# Nanobody mutations against a DUF11 domain-containing protein from Clostridioides difficile

Target sequence: VSQTAIGTIINTATVSSTTPDPNPDNNTSTSEIDISSSADISVVKRSNQIVVVPGDVLDYTIEVRNAGPSTAQNVTLTDNIPASILSPEYSIDNGVTFQPWNGSLSIGTLDAGEIRNIIIRGIVSQTAIGTIINTATVSSTTPDPNPDNNTSTSEIDISSSADISVIKLA

Starting nanobody (VHH): QVQLQESGGGLVQAGGSLRLSCAASGSTSSITRMGWYRQAPGKQRELVAVISEEYFHLADSVKGRFTISRDNAKNTVYLQMDSLRPEDTAVYYCNARESNYIYRTYWGQGTQVTVSS

Backbone model:
Amino acid sequence: VSQTAIGTIINTATVSSTTPDPNPDNNTSTSEIDISSSADISVVKRSNQIVVVPGDVLDYTIEVRNAGPSTAQNVTLTDNIPASILSPEYSIDNGVTFQPWNGSLSIGTLDAGEIRNIIIRGIVSQTAIGTIINTATVSSTTPDPNPDNNTSTSEIDISSSADISVIKLA
Amino acid sequence: QVQLQESGGGLVQAGGSLRLSCAASGSTSSITRMGWYRQAPGKQRELVAVISEEYFHLADSVKGRFTISRDNAKNTVYLQMDSLRPEDTAVYYCNARESNYIYRTYWGQGTQVTVSS
């Protein structure tokens, strides 16, 4: 694989100013496409709730990260929220404001090493039974050789009570 | 890669007891939660009990009759089932989940528990 996975080559600003030659300088001839770009986009979906009862608010925290080495372009988070979770909504400001969730969120550009946190929440349906299985998927137009980490699934059990007993740590 | 091995199922008369065991083997260092689920004929699978290092939960239908415990050193979870009733008849499945950072879920093949009247 090409080592020039630094997808920054399109940045001509850093080059033009150093050529003592008659640089057409602000020469904007940066048509070169970095076809060797490679990013490692991952998603982790988690919840601190291991059981819920119907009527509970269920919160997911979703972390999207790019391990690089290249910047990831057109990053999109997709999550087909199960019907058992009603009125899903999301936050990109750590829970300060929420908007309706419509199935996907355009994250945009994610530089190497960058992380985005998304919260998705909803109300557990009164008719929900069994296990709530919810999978988040992240995609990008930048090639990613590690597709196994592009999905994350949460399984949260529905019970008649959410009573949790604490095990005292020694 | 984690594998789960259940044992301890069988046939028992109402009022009797059984103890189920589930041992996790393989790359178990990231397992943070184990539990038991059951599925009776014609019904959906339901949670029976779940345990982590800090918490456990028992479904209301089994509170007072079942106890969940784990051997932290062996990554083994136990379900002690006392005062069994015919409605406890089901295939019992062990489940294990990895840390909150990367969720992977593992299931055993299940063990039959049959409670006769």

The site spans the target's strands and loops around Val43–Val51, Thr131–Ile133 and Asp148–Ile167, which offer hydrophobic side chains, acidic groups and backbone hydrogen-bonding partners. Both chains are numbered sequentially, not by an antibody scheme.

All structures here, and all verdicts on whether binding rises, falls or holds, are computed rather than measured. Each trial mutates the reference, the best design so far. The first reference is the starting nanobody, which cannot be placed reliably on the target.

## 1. S99D

Note on S99D: predicted binding stays put. The new CDR3 aspartate finds no lasting partner on the target, and the reference is unchanged.

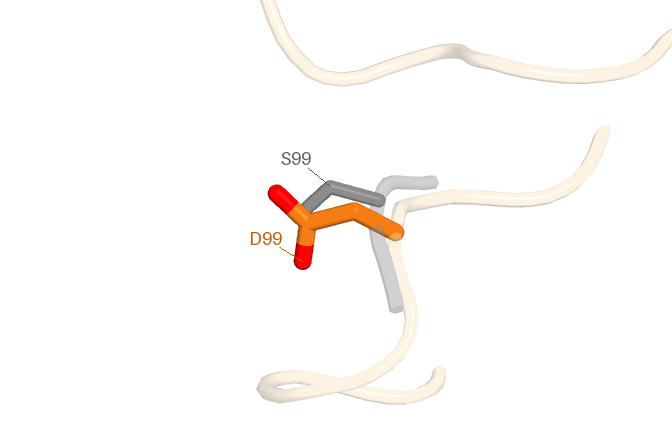
S99D, with the old binder overlaid on the new pose and no target residue near enough to draw; close-ups show old side chains gray, new ones orange and target residues blue. Here and below, any dashes link polar atoms that lie close in one sampled model; some don't hold up in repeat predictions, and the text doesn't count them.

## 2. Y55Q/N100G

Once Y55Q/N100G is made, the binder is expected to grip more tightly. A defined pose emerges, with Gln55 in CDR2 hydrogen-bonding to the backbone of target Asn48 and resting against Ile164. Gly100 in CDR3 only grazes target Thr151–Thr153, though losing a side chain may let the loop approach that strand. The mutations share the credit, and both enter the reference.

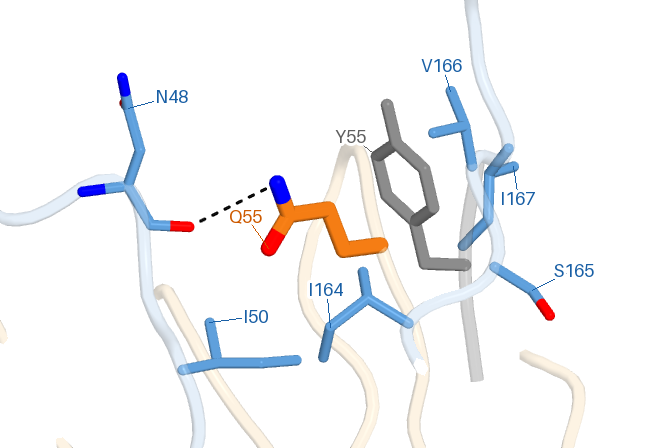
Y55Q near target Asn48, Ile50 and Ile164.

## 3. R33S/E54L

The predicted effect of R33S/E54L on engagement is negligible. In CDR1, serine gives up Arg33's salt bridge to target Asp157 and its hydrogen bond to the Glu155 backbone. In CDR2, Leu54 keeps the main-chain bond to target Ile167 and adds contact with Leu169. Gain and loss may cancel, and neither mutation is kept.

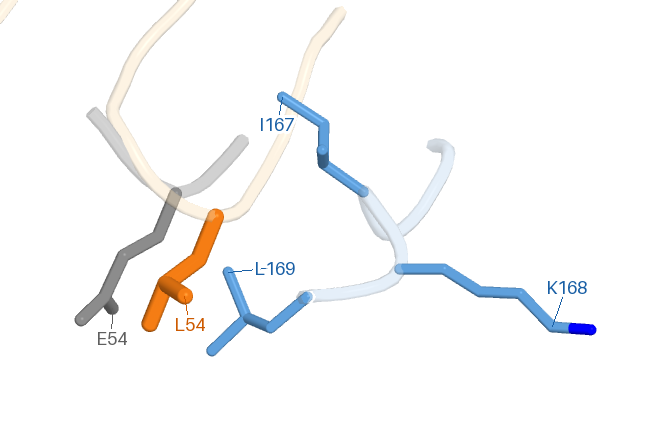
E54L beside target Ile167, Lys168 and Leu169.

## 4. S52A/Y103R

Against the reference, S52A/Y103R is predicted to make a far poorer binder, with no reliable pose. Ser52 in CDR2 only brushes target Ile50 and Ile167, whereas Tyr103 in CDR3 lies against Thr153 and Glu155 and hydrogen-bonds to the latter. Losing the tyrosine is the likelier cause, though it is not tested alone.

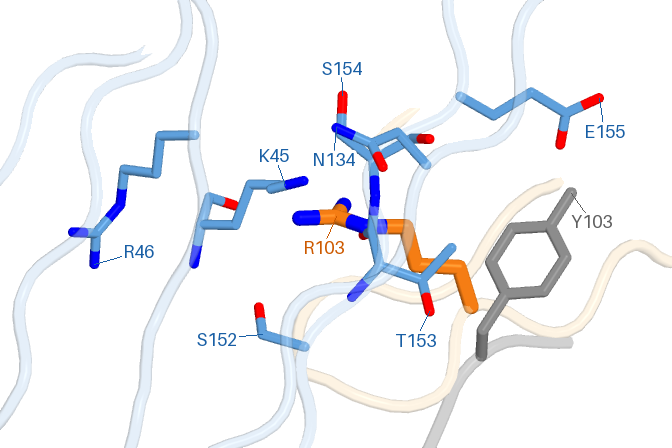
Y103R overlaid on the earlier pose, near target Thr153, Ser154 and Glu155.

## 5. R97Y

The R97Y variant engages the target less strongly in the model and has no settled placement. Arg97 in CDR3 forms salt bridges with target Glu155 and Asp157. Neutral tyrosine cannot replace them, which suggests that this acidic patch needs a positive partner.

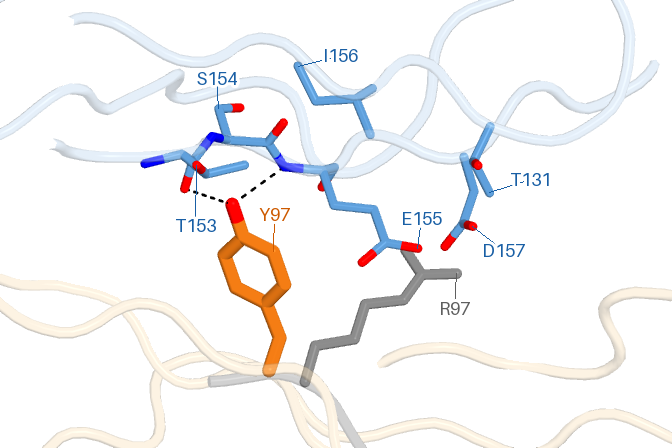
R97Y near target Glu155 and Asp157.

## 6. Y101R

The thing to know about Y101R is that it weakens the predicted interaction. The ring of Tyr101 in CDR3 sits against target Ser42, Val44 and Asn149, and with arginine the pose becomes uncertain. A long, charged side chain may suit this uncharged surface poorly.

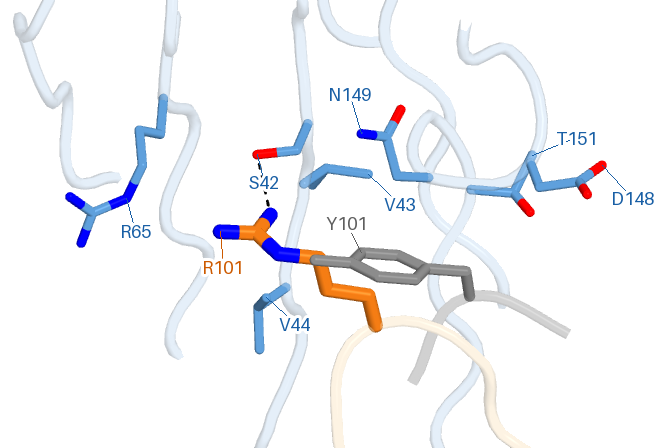
Y101R near target Ser42, Val44 and Asn149.

## 7. R97K/Y101H

Note on R97K/Y101H: predicted binding goes up. Lys97 stays against target Glu155 but salt-bridges only to Asp157. His101 keeps the contact with target Asn149 and adds hydrogen bonds to the backbones of Val43 and Thr151, while binder Gly100 gains a main-chain bond with Thr153.

These bonds plausibly outweigh what is lost, including binder His57's contact with target Ile164 and binder Lys63's with Asp163. Neither mutation is isolated, and both are carried forward.

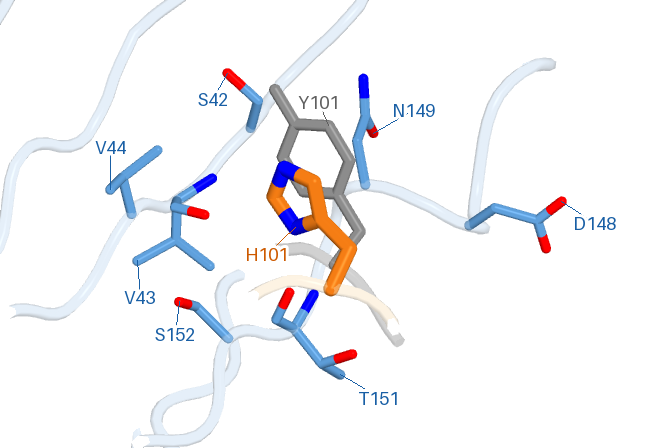
Y101H near target Val43, Asn149 and Thr151.

## 8. F56L/H101R

With F56L/H101R, the binder is expected to hold the target more loosely. Leu56 in CDR2 preserves the phenylalanine's main-chain bond to target Ser165 and its contacts with Ser165 and Ile167. Arg101 loses the histidine's hydrogen bonds and merely skims the surface, making it the more probable cause.

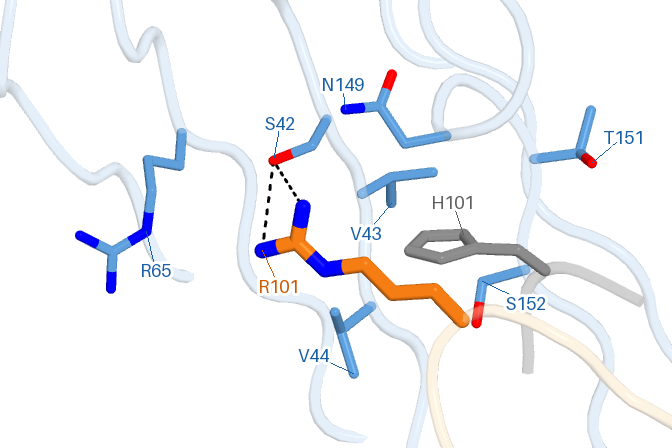
H101R near target Val43, Asn149 and Thr151.

## 9. F56L/K97E/H101E

Modelled engagement with F56L/K97E/H101E is sharply reduced, and no dependable pose remains. Glu97 would put a negative charge beside target Glu155 and Asp157, replacing a salt bridge with likely repulsion. Glu101 cannot donate side-chain hydrogen bonds as histidine can. The share due to each of these, or to Leu56, is unknown.

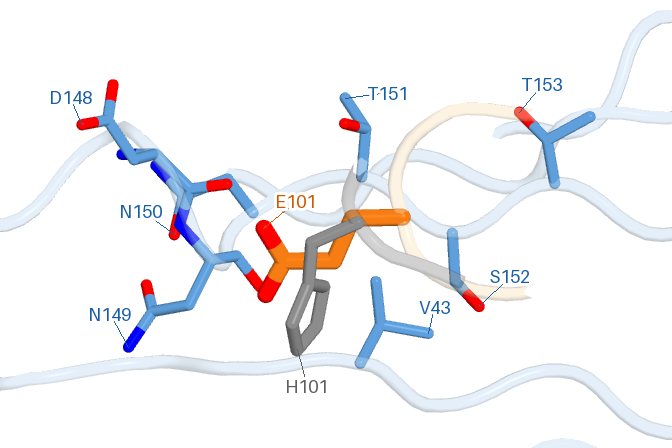
H101E overlaid on the earlier pose, near target Val43, Asp148, Asn149 and Thr151.

## 10. H101R

Against the reference, H101R alone is predicted to leave a poorer binder. Arginine touches target Asn149 but loses the bonds to the Val43 and Thr151 backbones, so histidine's compact shape seems to matter. This mutation could explain the decline in trial 8 without any help from F56L.

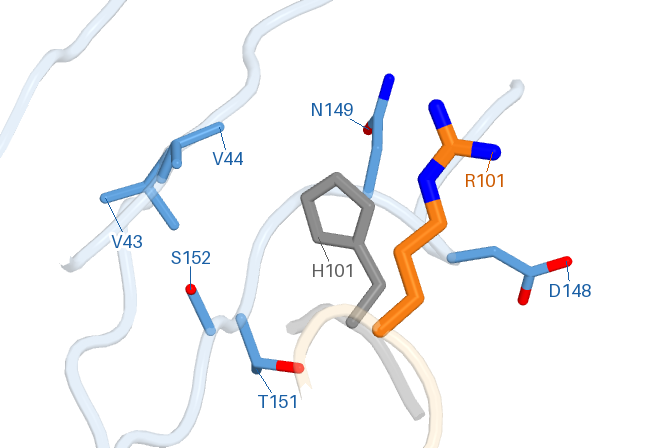
H101R with target Val43, Val44, Asn149 and Thr151.

## 11. H57Y/G100R

The H57Y/G100R variant is computed to engage far less strongly and cannot be docked with confidence. His57 in CDR2 nestles among target Val51, Ser159, Ser161 and Ala162, hydrogen-bonding to Ser159 and the backbones of Ser161 and Asp163. Tyrosine may be too large there, and arginine may crowd Gly100's main-chain pairing with Thr153. Either could be responsible.

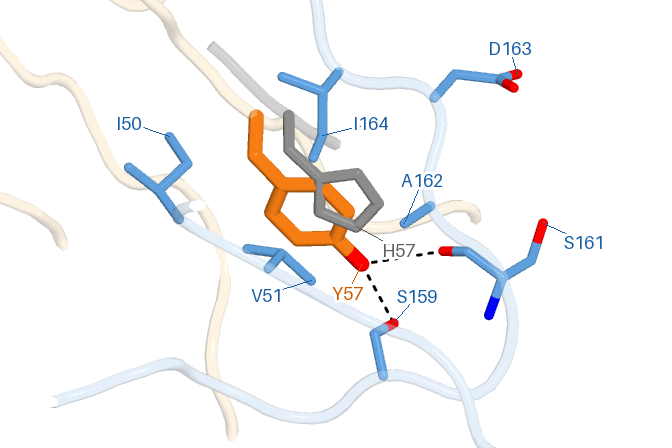
H57Y among target Val51, Ser159, Ser161 and Asp163.

## 12. Q55H

Q55H weakens the predicted interaction. Histidine keeps contact with target Ile164 and adds Val166, but drops the hydrogen bond to the Asn48 backbone. Glutamine's flexible amide apparently matters more than the added packing.

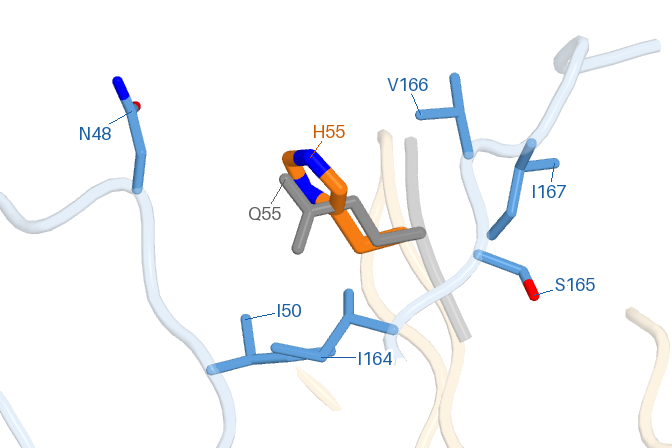
Q55H near target Asn48, Ile164 and Val166.

## 13. R33K

Note on R33K: predicted binding rises. In this reference, Arg33 hydrogen-bonds to the backbones of target Ile50 and Glu155. Lysine keeps the Ile50 bond, lies against that residue and forms salt bridges with Glu155 and Asp157.

Better charge pairing may explain the gain, despite lost hydrogen bonds from binder His101 to Val43 and binder Tyr103 to Glu155. Trial 3 cautions that a charge here may not be essential. Lys33 joins the reference.

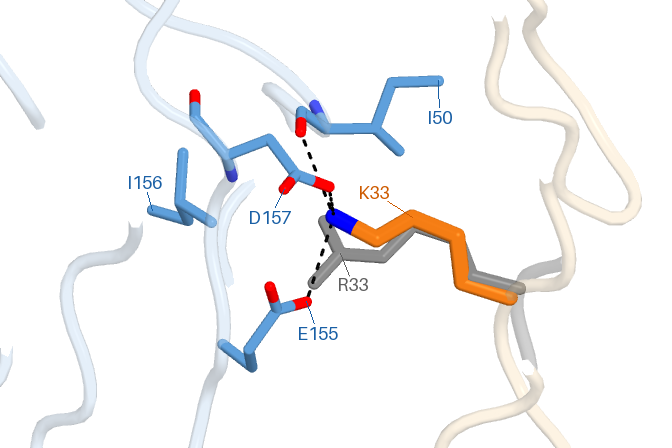
R33K near target Ile50, Glu155 and Asp157.

## 14. K97R/S99D/T105S

Once K97R/S99D/T105S is made, the expected grip is tighter. Arg97 retains the salt bridges that Lys97 now makes to target Glu155 and Asp157. Asp99, where serine made only glancing contact, sits against target Ser154 and hydrogen-bonds to the Glu155 backbone, despite the nearby like charge. Ser105 in CDR3 just reaches Glu155, where threonine had no stable contact.

In the framework, Tyr37 gains contact with target Asp157 and Asp60 bonds to Ser160. Binder Lys33 trades its Glu155 salt bridge for a backbone bond, and His57 loses packing against target Ser161. All three mutations are kept, with no credit assignable to one. S99D made no difference in trial 1, so any benefit may depend on context.

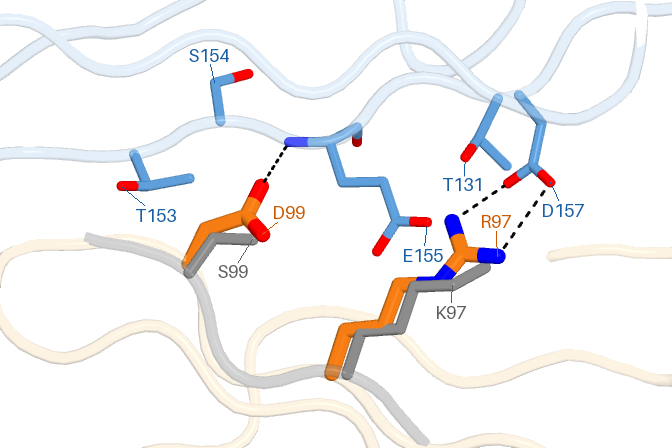
K97R and S99D near target Ser154, Glu155 and Asp157.

## 15. F56N/R97Y/H101E

Predicted engagement with F56N/R97Y/H101E falls steeply, leaving no trustworthy pose. Asn56 removes the ring lying against target Ile167, Tyr97 removes the charge facing Glu155 and Asp157, and Glu101 replaces the histidine bonded to Val43 and Thr151. R97Y was already unfavorable alone, but all three may contribute.

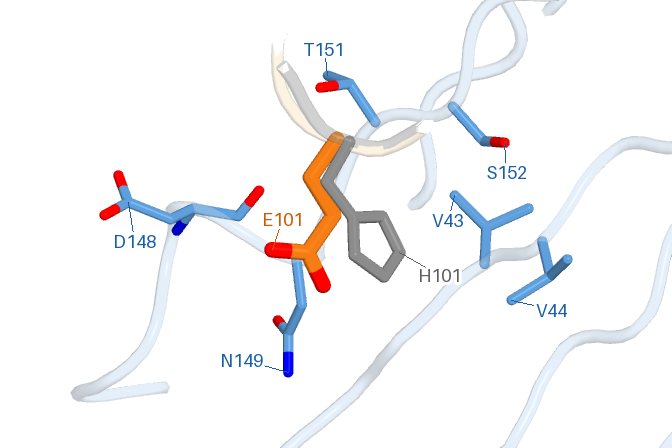
H101E overlaid on the earlier pose, near target Val43, Asn149 and Thr151.

## 16. Q55E/Y103S

Against the reference, Q55E/Y103S is predicted to be a far poorer binder. Glu55 still touches target Ile164 but loses Ile50 and the Asn48 backbone bond, probably because it lacks an amide donor. Ser103 touches Thr153 and bonds to its backbone, but gives up tyrosine's contacts with Ile133 and Glu155.

Binder Asp99 also loses its hold on target Ser154 and Glu155. New contacts from binder His57 and Gly100 evidently do not compensate, and the two mutations' effects cannot be separated.

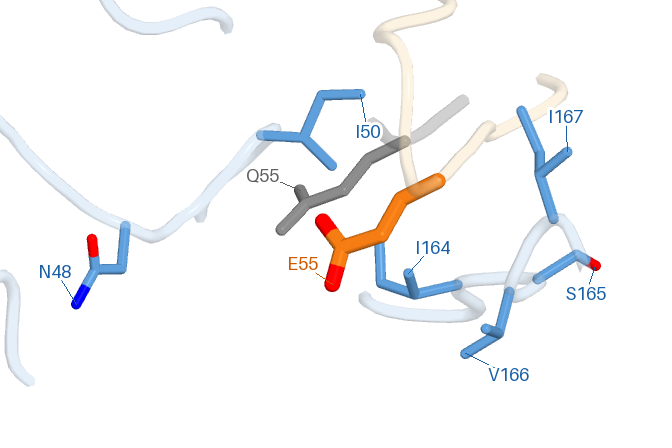
Q55E near target Asn48, Ile50 and Ile164.

## The final design

The best design comes from trial 14 and carries R33K/Y55Q/S99D/N100G/Y101H/T105S, with position 97 back to arginine. It has a confidently modelled interface and is predicted to bind far better than the start.

Final sequence: QVQLQESGGGLVQAGGSLRLSCAASGSTSSITKMGWYRQAPGKQRELVAVISEEQFHLADSVKGRFTISRDNAKNTVYLQMDSLRPEDTAVYYCNAREDGHIYRSYWGQGTQVTVSS

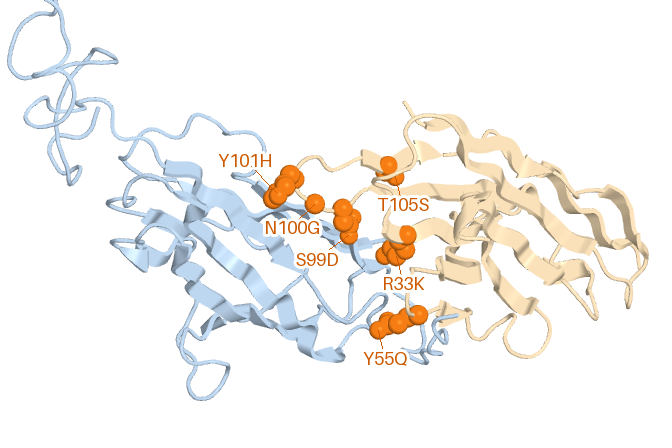
The final complex, with the target pale blue, the binder pale orange and side chains that differ from the start as orange spheres.

## What the target wants

The predictions favor positive charge facing target Glu155 and Asp157, supplied by arginine or lysine at binder position 97 and lysine at 33. They also favor main-chain pairing on either side: binder Glu54 and Phe56 with target Ile167 and Ser165, and binder Gly100 with Thr153.

The preferred polar side chains reach the target's backbone: Gln55 to Asn48, His57 to Asp163, and His101 to Val43 and Thr151. Tyr103 covers target Ile133, Thr153 and Glu155, and hydrophobic Phe56 covers Ile167, although leucine keeps similar contacts.

The predictions argue against tyrosine at 97, arginine at 101 and histidine at 55. On weaker evidence from combined mutations, they also disfavor glutamate at 55, 97 or 101, added bulk at 57 or 100, and removal of the ring at 103.